# Nanobody edits at the surface of a TetR family regulator

The target is a TetR family transcriptional regulator from the Terrabacteria group.

Target sequence: MPRDKTESRERIVAAAKEEFLNCGFENASMRRIAAGAGMTVSGLYKHFPSKEDMFAHLVQPILDSFYELYRRKEQEEHDAIAEIGAAAAFLNEDAVFAMEFVYDHFDEFKLLVCCSKGTRYEDYAHKLTEMEEESSLKHIEALRMRGDCVPDFDRREFHLLVSSNVEAVLQPIRHDFDREAALHYAKTINTFFSKGWKWLCGME

Starting nanobody, numbered sequentially rather than by an antibody scheme: QLQLVESGGGLVQAGGSMRLSCAASGSDRNDIDGWHRQAPGKQRELVAAIAGENTEYDDSVKGRFTISRDNTKNTVYLQMNSLKVEDTAVYYCARLRLFGGSKFYWGQGTQVTVSS

Here is the predicted structure of the unmutated complex.
Amino acid sequence: MPRDKTESRERIVAAAKEEFLNCGFENASMRRIAAGAGMTVSGLYKHFPSKEDMFAHLVQPILDSFYELYRRKEQEEHDAIAEIGAAAAFLNEDAVFAMEFVYDHFDEFKLLVCCSKGTRYEDYAHKLTEMEEESSLKHIEALRMRGDCVPDFDRREFHLLVSSNVEAVLQPIRHDFDREAALHYAKTINTFFSKGWKWLCGME
Amino acid sequence: QLQLVESGGGLVQAGGSMRLSCAASGSDRNDIDGWHRQAPGKQRELVAAIAGENTEYDDSVKGRFTISRDNTKNTVYLQMNSLKVEDTAVYYCARLRLFGGSKFYWGQGTQVTVSS
Repeated sequence: MPRDKTESRERIVAAAKEEFLNCGFENASMRRIAAGAGMTVSGLYKHFPSKEDMFAHLVQPILDSFYELYRRKEQEEHDAIAEIGAAAAFLNEDAVFAMEFVYDHFDEFKLLVCCSKGTRYEDYAHKLTEMEEESSLKHIEALRMRGDCVPDFDRREFHLLVSSNVEAVLQPIRHDFDREAALHYAKTINTFFSKGWKWLCGME
Repeated sequence: QLQLVESGGGLVQAGGSMRLSCAASGSDRNDIDGWHRQAPGKQRELVAAIAGENTEYDDSVKGRFTISRDNTKNTVYLQMNSLKVEDTAVYYCARLRLFGGSKFYWGQGTQVTVSS
């Protein structure tokens, strides 16, 4: 019965999402998930080989979409540096754009940020930091290639500042901000860090 | 259907002032609006840019030029004070729409000529 199998999978996903949001990955109970989906634990495993695979099903597709959008926007900004220089690097509202996407998928990002301990997603903030750092270094290189005088900076300090920026963007999720408050905060941190980055890059 | 329409150019004496206007419909949070100029025999260069409440200026115009936006009129302005002969150029309104499939939208350009 094709509709029954599809309905069963949808019920599993809904029950798993609720369980993971309530008690996190490590404390989530396969028995409670199976009960919420109206099936046995054995039945649950026929759809999802492990608890981590179930968690990944909830977050990986949205994370993949986020990475694709981020990479495309980053590349457009990088290419624009040749045309408008520092303006491409410092006038964008990337934090606001990211926050809109996050709040369109709030539960999945709440799972990622607050409920992922014990999964391969536990280190996601570090991966975001590495991605943002690589992007920032490419933008700095492009500015130097234009002839802008970008001072040398301590790479360890730079890494820590990028890490701080990434963590600041994630705080509304940890504190359950509503969309309006989160977007207001995103504008605040975007402006705050943009001024700091301009200073670091010798552009006031 | 993004359209950029400049006005306000012309002839002005050195030391004078002029304001350029750009009708810029269809604002998006991912837009960087700006003014570029191209002097004879030179490459087009960014003069000033605005996104949200933040602005950037070329060093050669800092303190003399001011970019602003009136969202109720969908208009971007460039106020040019203390004009120099070196400011003579065709001035273009531009919008860079990050994350929309298009990189730049350009106006037709308006001539600004500063006489000594």

All structures and binding changes described here are computational predictions, not laboratory observations.

## Around target Leu91 and Phe97

The first candidate was I32L+F99M. Binder Ile32 in CDR1 rested on target Ile84 and Leu91, while Phe99 in CDR3 lay against target Leu69, Arg72, Lys73 and Phe97, its backbone hydrogen-bonded to Glu76. In this model, the pair appeared to leave the binder worse at binding. No reliable pose emerged to show which edit was responsible, and the starting sequence remained the working design.

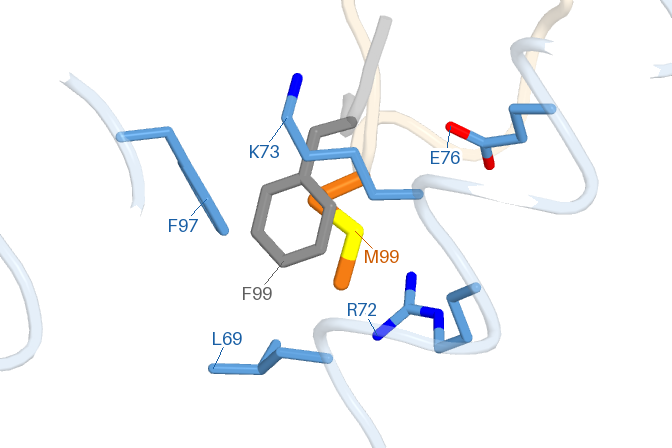
F99M beside target Arg72, Lys73 and Phe97, with the old side chain gray, the new one orange and target residues blue. In every panel, a dashed line is a polar contact in that particular model; some don't hold up in repeat predictions, and the text doesn't count them.

A51F+N54T changed CDR2, where Ala51 sat on target Leu91 and Asn54 grazed Leu91 and Thr191. Per the model, it probably impaired recognition, and it was dropped. The binder could not be placed with confidence, so crowding by Phe51 is only a guess.

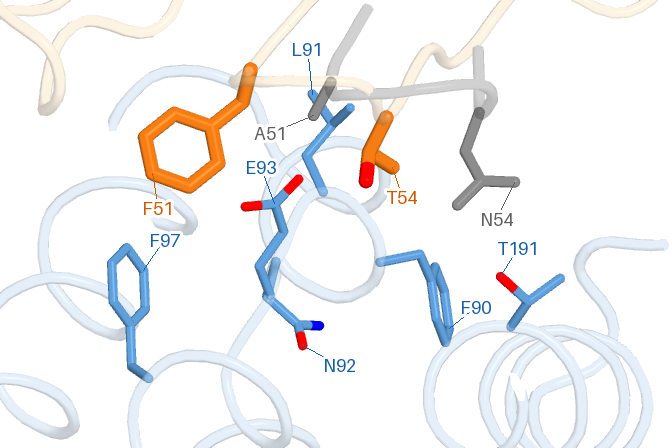
A51F+N54T near target Leu91, Asn92 and Thr191.

A49S altered a CDR2 alanine that just brushed target Ala87 and Leu91. It weakened predicted binding sharply and was discarded. A hydroxyl may be unwelcome beside those nonpolar residues, but there was no trustworthy pose to check.

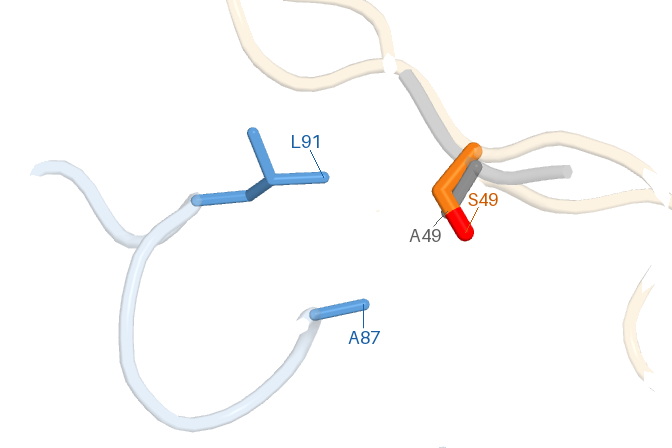
A49S beside target Ala87 and Leu91.

E53G+F99Y replaced binder Glu53, which had no lasting target contact, and Phe99, whose ring lay by target Lys73 and Phe97. Modelled engagement likely intensified, and this became the working design. Gly53 still had no steady partner. Tyr99 kept those ring contacts and added hydrogen bonds to target Glu77 and Asp94, suggesting that a hydroxyl suits this acidic patch, though the edits were not separated. Elsewhere, binder Leu96 reached target Ile84 and binder Asn30 lost its bond to target Lys73.

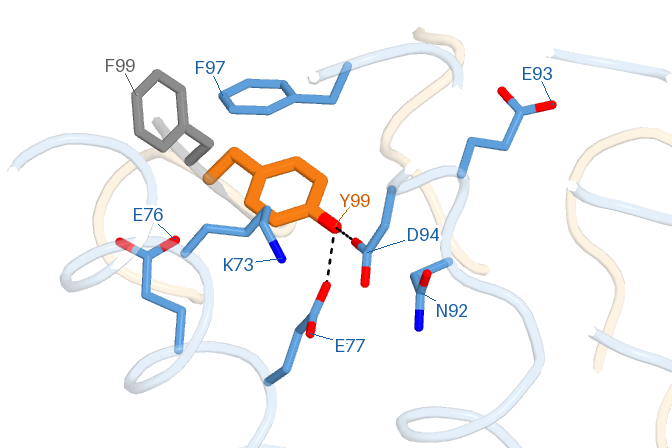
F99Y among target Lys73, Glu77, Asp94 and Phe97.

## CDR1 and the helix carrying target Glu100

N30Y changed that CDR1 asparagine, now without a steady partner. The variant was predicted to bind more strongly and was carried forward. Tyr30 lay against target Glu93 and Phe97 and hydrogen-bonded to Glu100, while binder Leu98 picked up target Asn92. Tyrosine probably spanned a gap that asparagine could not, offering a ring for packing and a hydroxyl for the carboxylate.

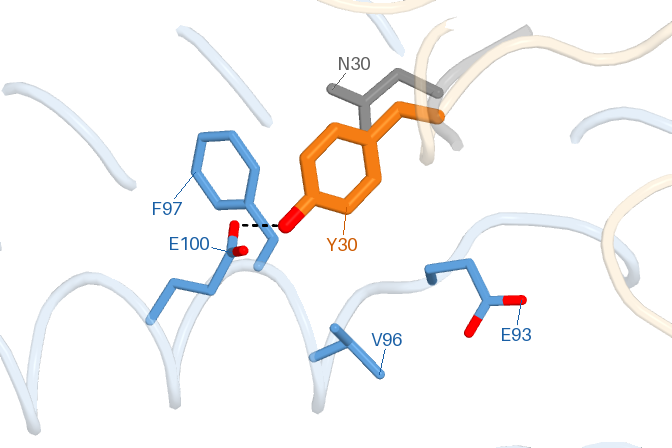
N30Y with target Glu93, Phe97 and Glu100.

Y30N+Y99M replaced both binder tyrosines that touched target Phe97 and bonded to nearby acids. When it was modelled, the complex was destabilized, so the tyrosines stayed. Asn30 only skimmed target Lys73 and Phe97, and Met99 touched target Arg72, Lys73 and Phe97 without bonding to Glu77 or Asp94. Undoing N30Y plausibly explains some of the loss, leaving methionine's share unknown.

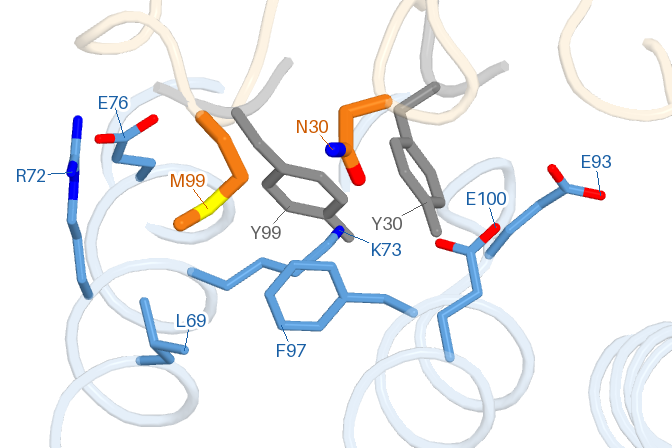
Y30N+Y99M near target Lys73, Phe97 and Glu100.

## CDR2 and CDR3 along target Glu76 to Glu93

G53P+S102Y changed binder Gly53, which had no regular contact, and Ser102, which grazed target Glu76. The model suggested a poorer binder, and neither edit was kept. Pro53 brushed target Thr191 and Tyr102 covered target Asp79 and Ala80, but binder Ile32 came off target Ile84. A stiffer CDR2 or bulkier CDR3 may have shifted the fit.

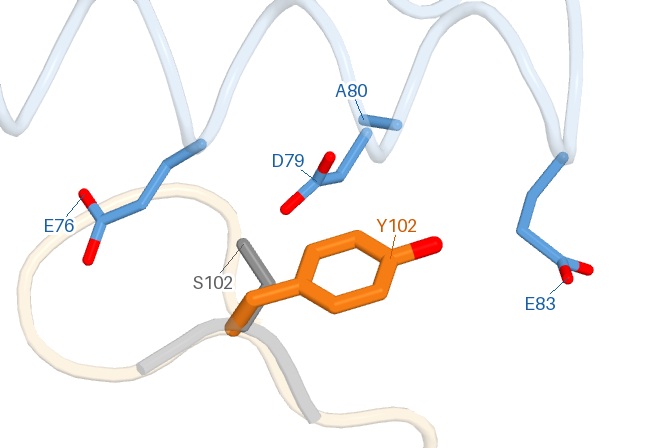
S102Y beside target Glu76, Asp79 and Ala80.

A51Y+G101E replaced binder Ala51, now lightly touching target Leu91, and Gly101, whose backbone bonded to target Glu76. Predicted recognition was badly impaired, and the pair was rejected. No dependable pose resulted. A ring could crowd Leu91 and a glutamate could repel Glu76, but both are inferences.

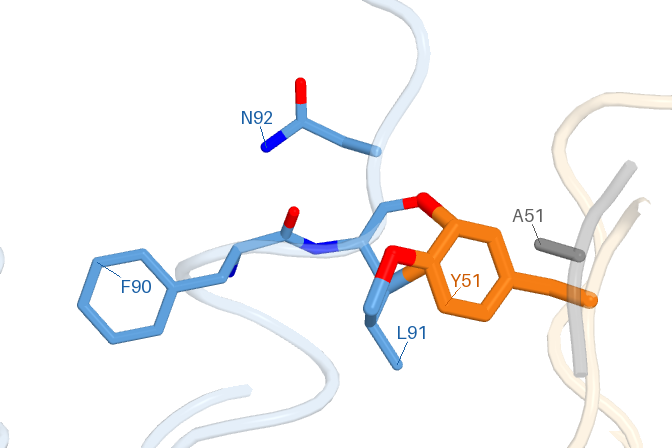
A51Y near target Phe90, Leu91 and Asn92.

L96M+L98V edited CDR3, where Leu96 touched target Ile84 and Leu98 touched target Glu77 and Asn92. It greatly weakened computed binding, so both leucines remained. Met96 spread across target Ala80, Glu83 and Ile84, whereas Val98 scarcely reached Glu76 and Glu77. The shorter, branched valine may have left a gap, although Met96 cannot be cleared of blame.

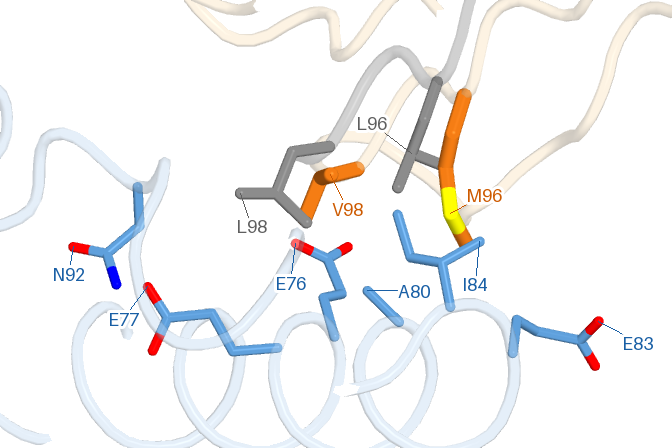
L96M+L98V with target Glu77, Ala80, Ile84 and Asn92.

Next came E56F+S102V+F104L. Binder Glu56 lay on target Ala87 and Leu91 and formed a salt bridge with Lys198. Binder Ser102 skimmed target Glu76, and Phe104 covered target Glu83 and Ile84. In the model, engagement likely strengthened, and all three edits joined the working design. Phe56 settled against target Ala86, Ala87, Phe90, Leu91 and Met203, Val102 against Glu76, Asp79 and Ala80, and Leu104 against Ile84. The backbone of binder Thr55 now bonded to target Lys198. Broader nonpolar packing probably outweighed the lost salt bridge, though no single edit can be credited.

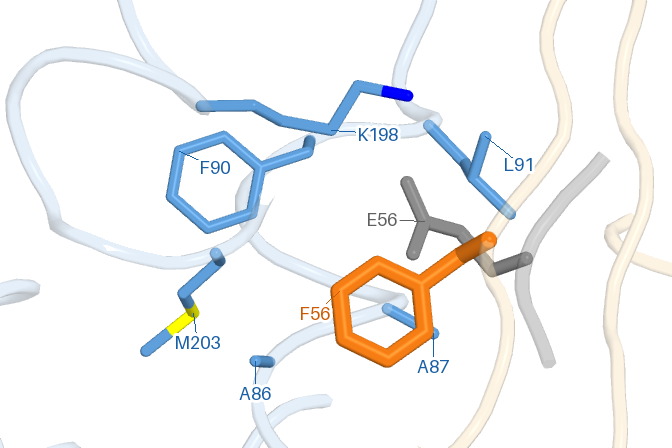
E56F among target Ala87, Phe90, Leu91, Lys198 and Met203.

A51W+G52A enlarged binder Ala51, which rested on target Leu91, and Gly52, which grazed target Glu93. The variant was predicted to bind far less strongly and was set aside. Trp51 contacted target Leu91 and Asn92, and Ala52 still only grazed Glu93, but binder Tyr30 lost its packing against target Glu93 and Phe97. Bulk in CDR2 seemed to disturb CDR1.

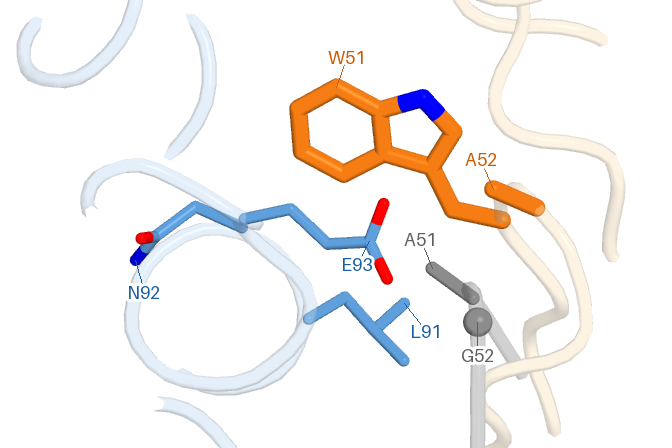
A51W+G52A beside target Leu91, Asn92 and Glu93.

L98H swapped the binder leucine lying against target Glu77 and Asn92. The modelled complex became less stable, so Leu98 was retained. His98 made only glancing contact with target Glu76 and Ala80, and binder Tyr99 lost its hydrogen bond to target Glu77. A flat, polar ring probably filled this space less well than leucine.

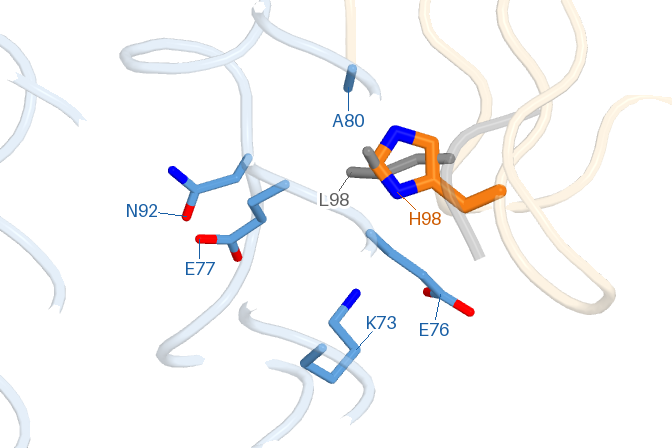
L98H near target Glu76, Glu77, Ala80 and Asn92.

G52K+F56Y changed binder Gly52, at the edge of target Glu93, and Phe56, on the nonpolar patch around target Phe90. In this model, it appeared to leave the binder much worse at binding, and it was dropped. Lys52 hardly touched Glu93 despite their opposite charges. Tyr56 lost target Phe90 and Met203, and binder Tyr30 lost its bond to target Glu100. Crowding at 52, added polarity at 56, or both could be responsible.

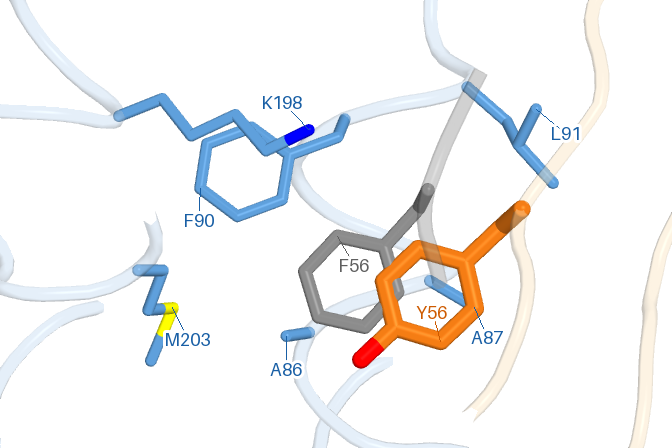
F56Y with target Ala87, Phe90, Leu91 and Met203.

## The CDR2 turn and neighbouring loops

D31Y+A51G replaced binder Asp31, which had no persistent contact, and Ala51, which sat on target Leu91. Per the model, it probably enhanced recognition, and it became the working design. Tyr31 merely brushed target Glu93, as Gly51 did Leu91. However, the backbone of binder Gly52 now hydrogen-bonded to target Asn190 and the Leu91 backbone, while binder Phe56 gave up target Phe90. Removing a methyl group may have let the turn approach more closely, though A51G was not tested alone.

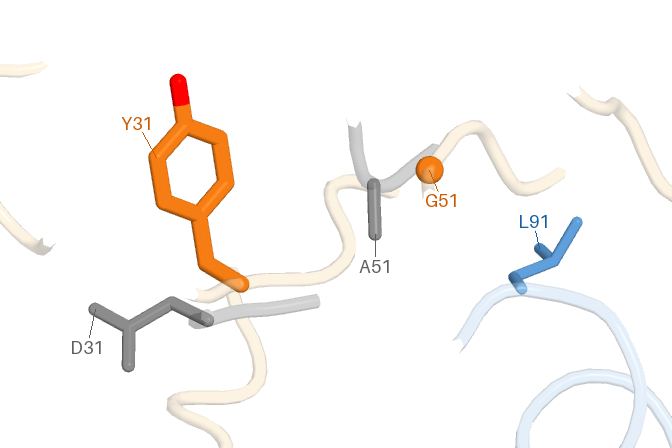
D31Y+A51G with target Leu91.

F56M replaced the binder ring resting on target Ala86, Ala87 and Leu91. It had essentially no effect on predicted binding, and Phe56 stayed. Met56 kept those contacts and also reached target Phe90, Lys198 and Met203. The patch apparently accepted either hydrophobic side chain, with no reward for the extra reach.

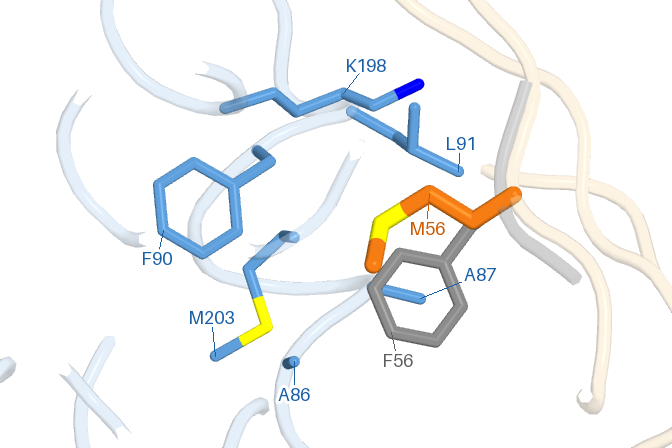
F56M among target Ala86, Phe90, Leu91 and Met203.

G52N+L98F+Y99W changed binder Gly52, bonded to target Leu91 and Asn190; Leu98, against target Asn92; and Tyr99, which engaged target Lys73, Glu93, Asp94 and Phe97. Computed engagement likely faded, and the edits were discarded. Asn52 found contacts with target Asn92, Glu93, Asn190 and Thr191, and Phe98 with Ala80, but Trp99 held nothing steadily. Losing the tyrosine's interactions is a plausible cause, though it was not isolated.

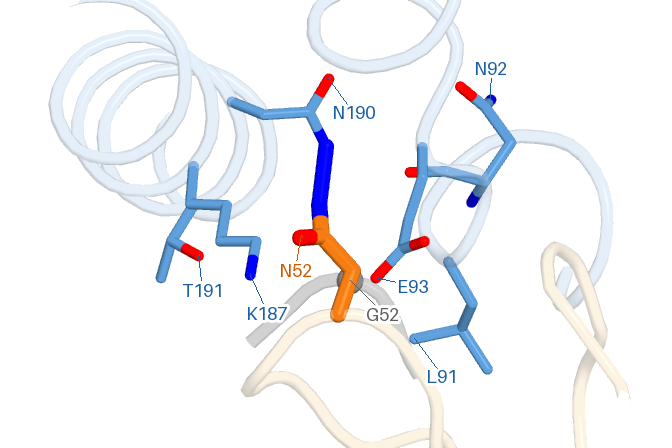
G52N near target Asn92, Glu93, Asn190 and Thr191.

G53T+V102L altered binder Gly53, which skimmed target Thr191 and Lys195, and Val102, which lay on target Glu76, Asp79 and Ala80. The variant was expected to bind less strongly and was not kept. Thr53 hydrogen-bonded to Thr191, but binder Gly52 lost its backbone bonds, and Leu102 no longer touched Glu76. Threonine may have reshaped the turn, or leucine may have fitted less snugly.

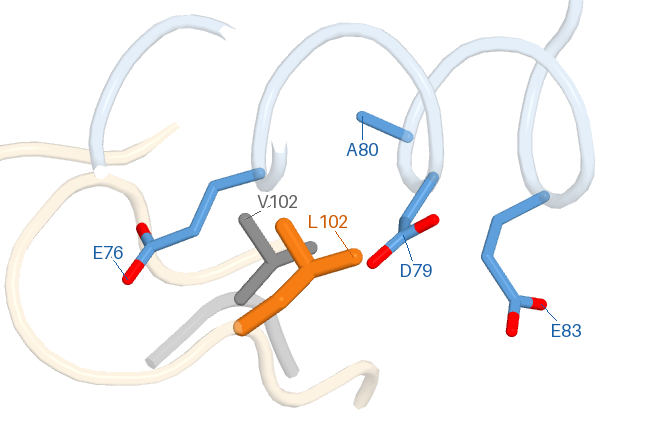
V102L beside target Glu76, Asp79 and Ala80.

Y31K replaced the binder tyrosine that brushed target Glu93. When it was modelled, the complex was about as stable as before, and Tyr31 remained. Lys31 touched Glu93 just as lightly. That tolerance suggests A51G mattered more in the earlier D31Y+A51G gain.

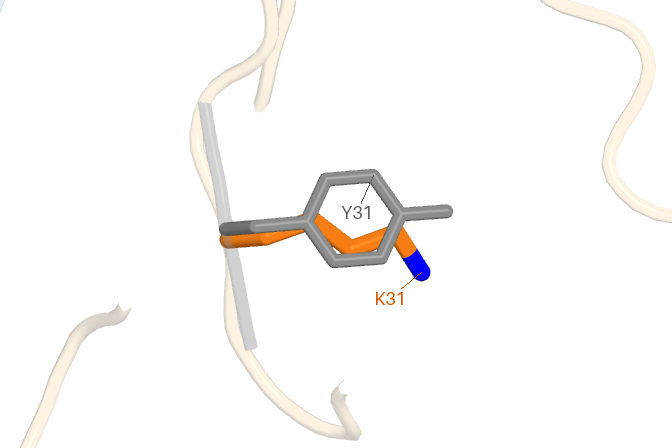
Y31K, with no target residue near enough to be drawn.

## The interface as a whole

The best design carried N30Y+D31Y+A51G+E53G+E56F+F99Y+S102V+F104L. It was predicted to bind far better than the starting nanobody, through a confidently modelled interface.

Final sequence: QLQLVESGGGLVQAGGSMRLSCAASGSDRYYIDGWHRQAPGKQRELVAAIGGGNTFYDDSVKGRFTISRDNTKNTVYLQMNSLKVEDTAVYYCARLRLYGGVKLYWGQGTQVTVSS

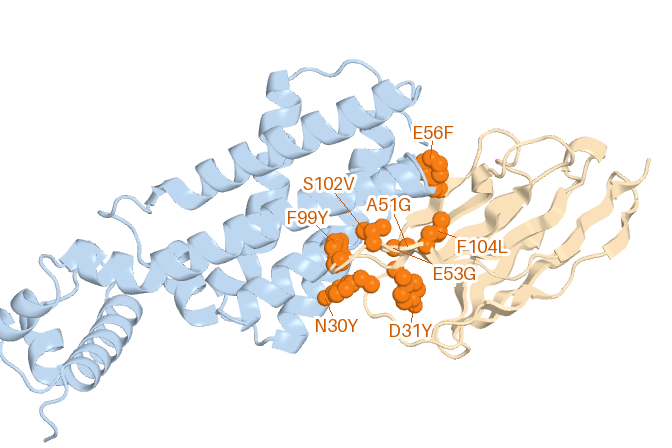
The final complex, with the target pale blue, the binder pale orange and side chains that differ from the start as orange spheres.

The predictions favor tyrosines at binder positions 30 and 99, where rings meet target Phe97 and hydroxyls can reach nearby acids. Tyr30 has the cleanest evidence, having been introduced alone, and neighbouring Arg29 keeps a salt bridge to target Glu100. The target's nonpolar surface around Ala80, Ile84, Ala87 and Leu91 suits binder Ile32, Leu96, Val102 and Leu104, with phenylalanine or methionine at 56. Leucine is preferred at binder position 98, while 31 accepts tyrosine or lysine.

They also favor glycines at binder positions 51 to 53, 100 and 101, in loops whose backbones bond to target Leu91, Asn190 and Glu76. They argue against A49S and L98H, each tested alone. On the less direct evidence of combined edits, they also discourage aromatic residues at binder position 51, larger residues at 52 or 53, methionine or tryptophan at 99, and an acid at 101.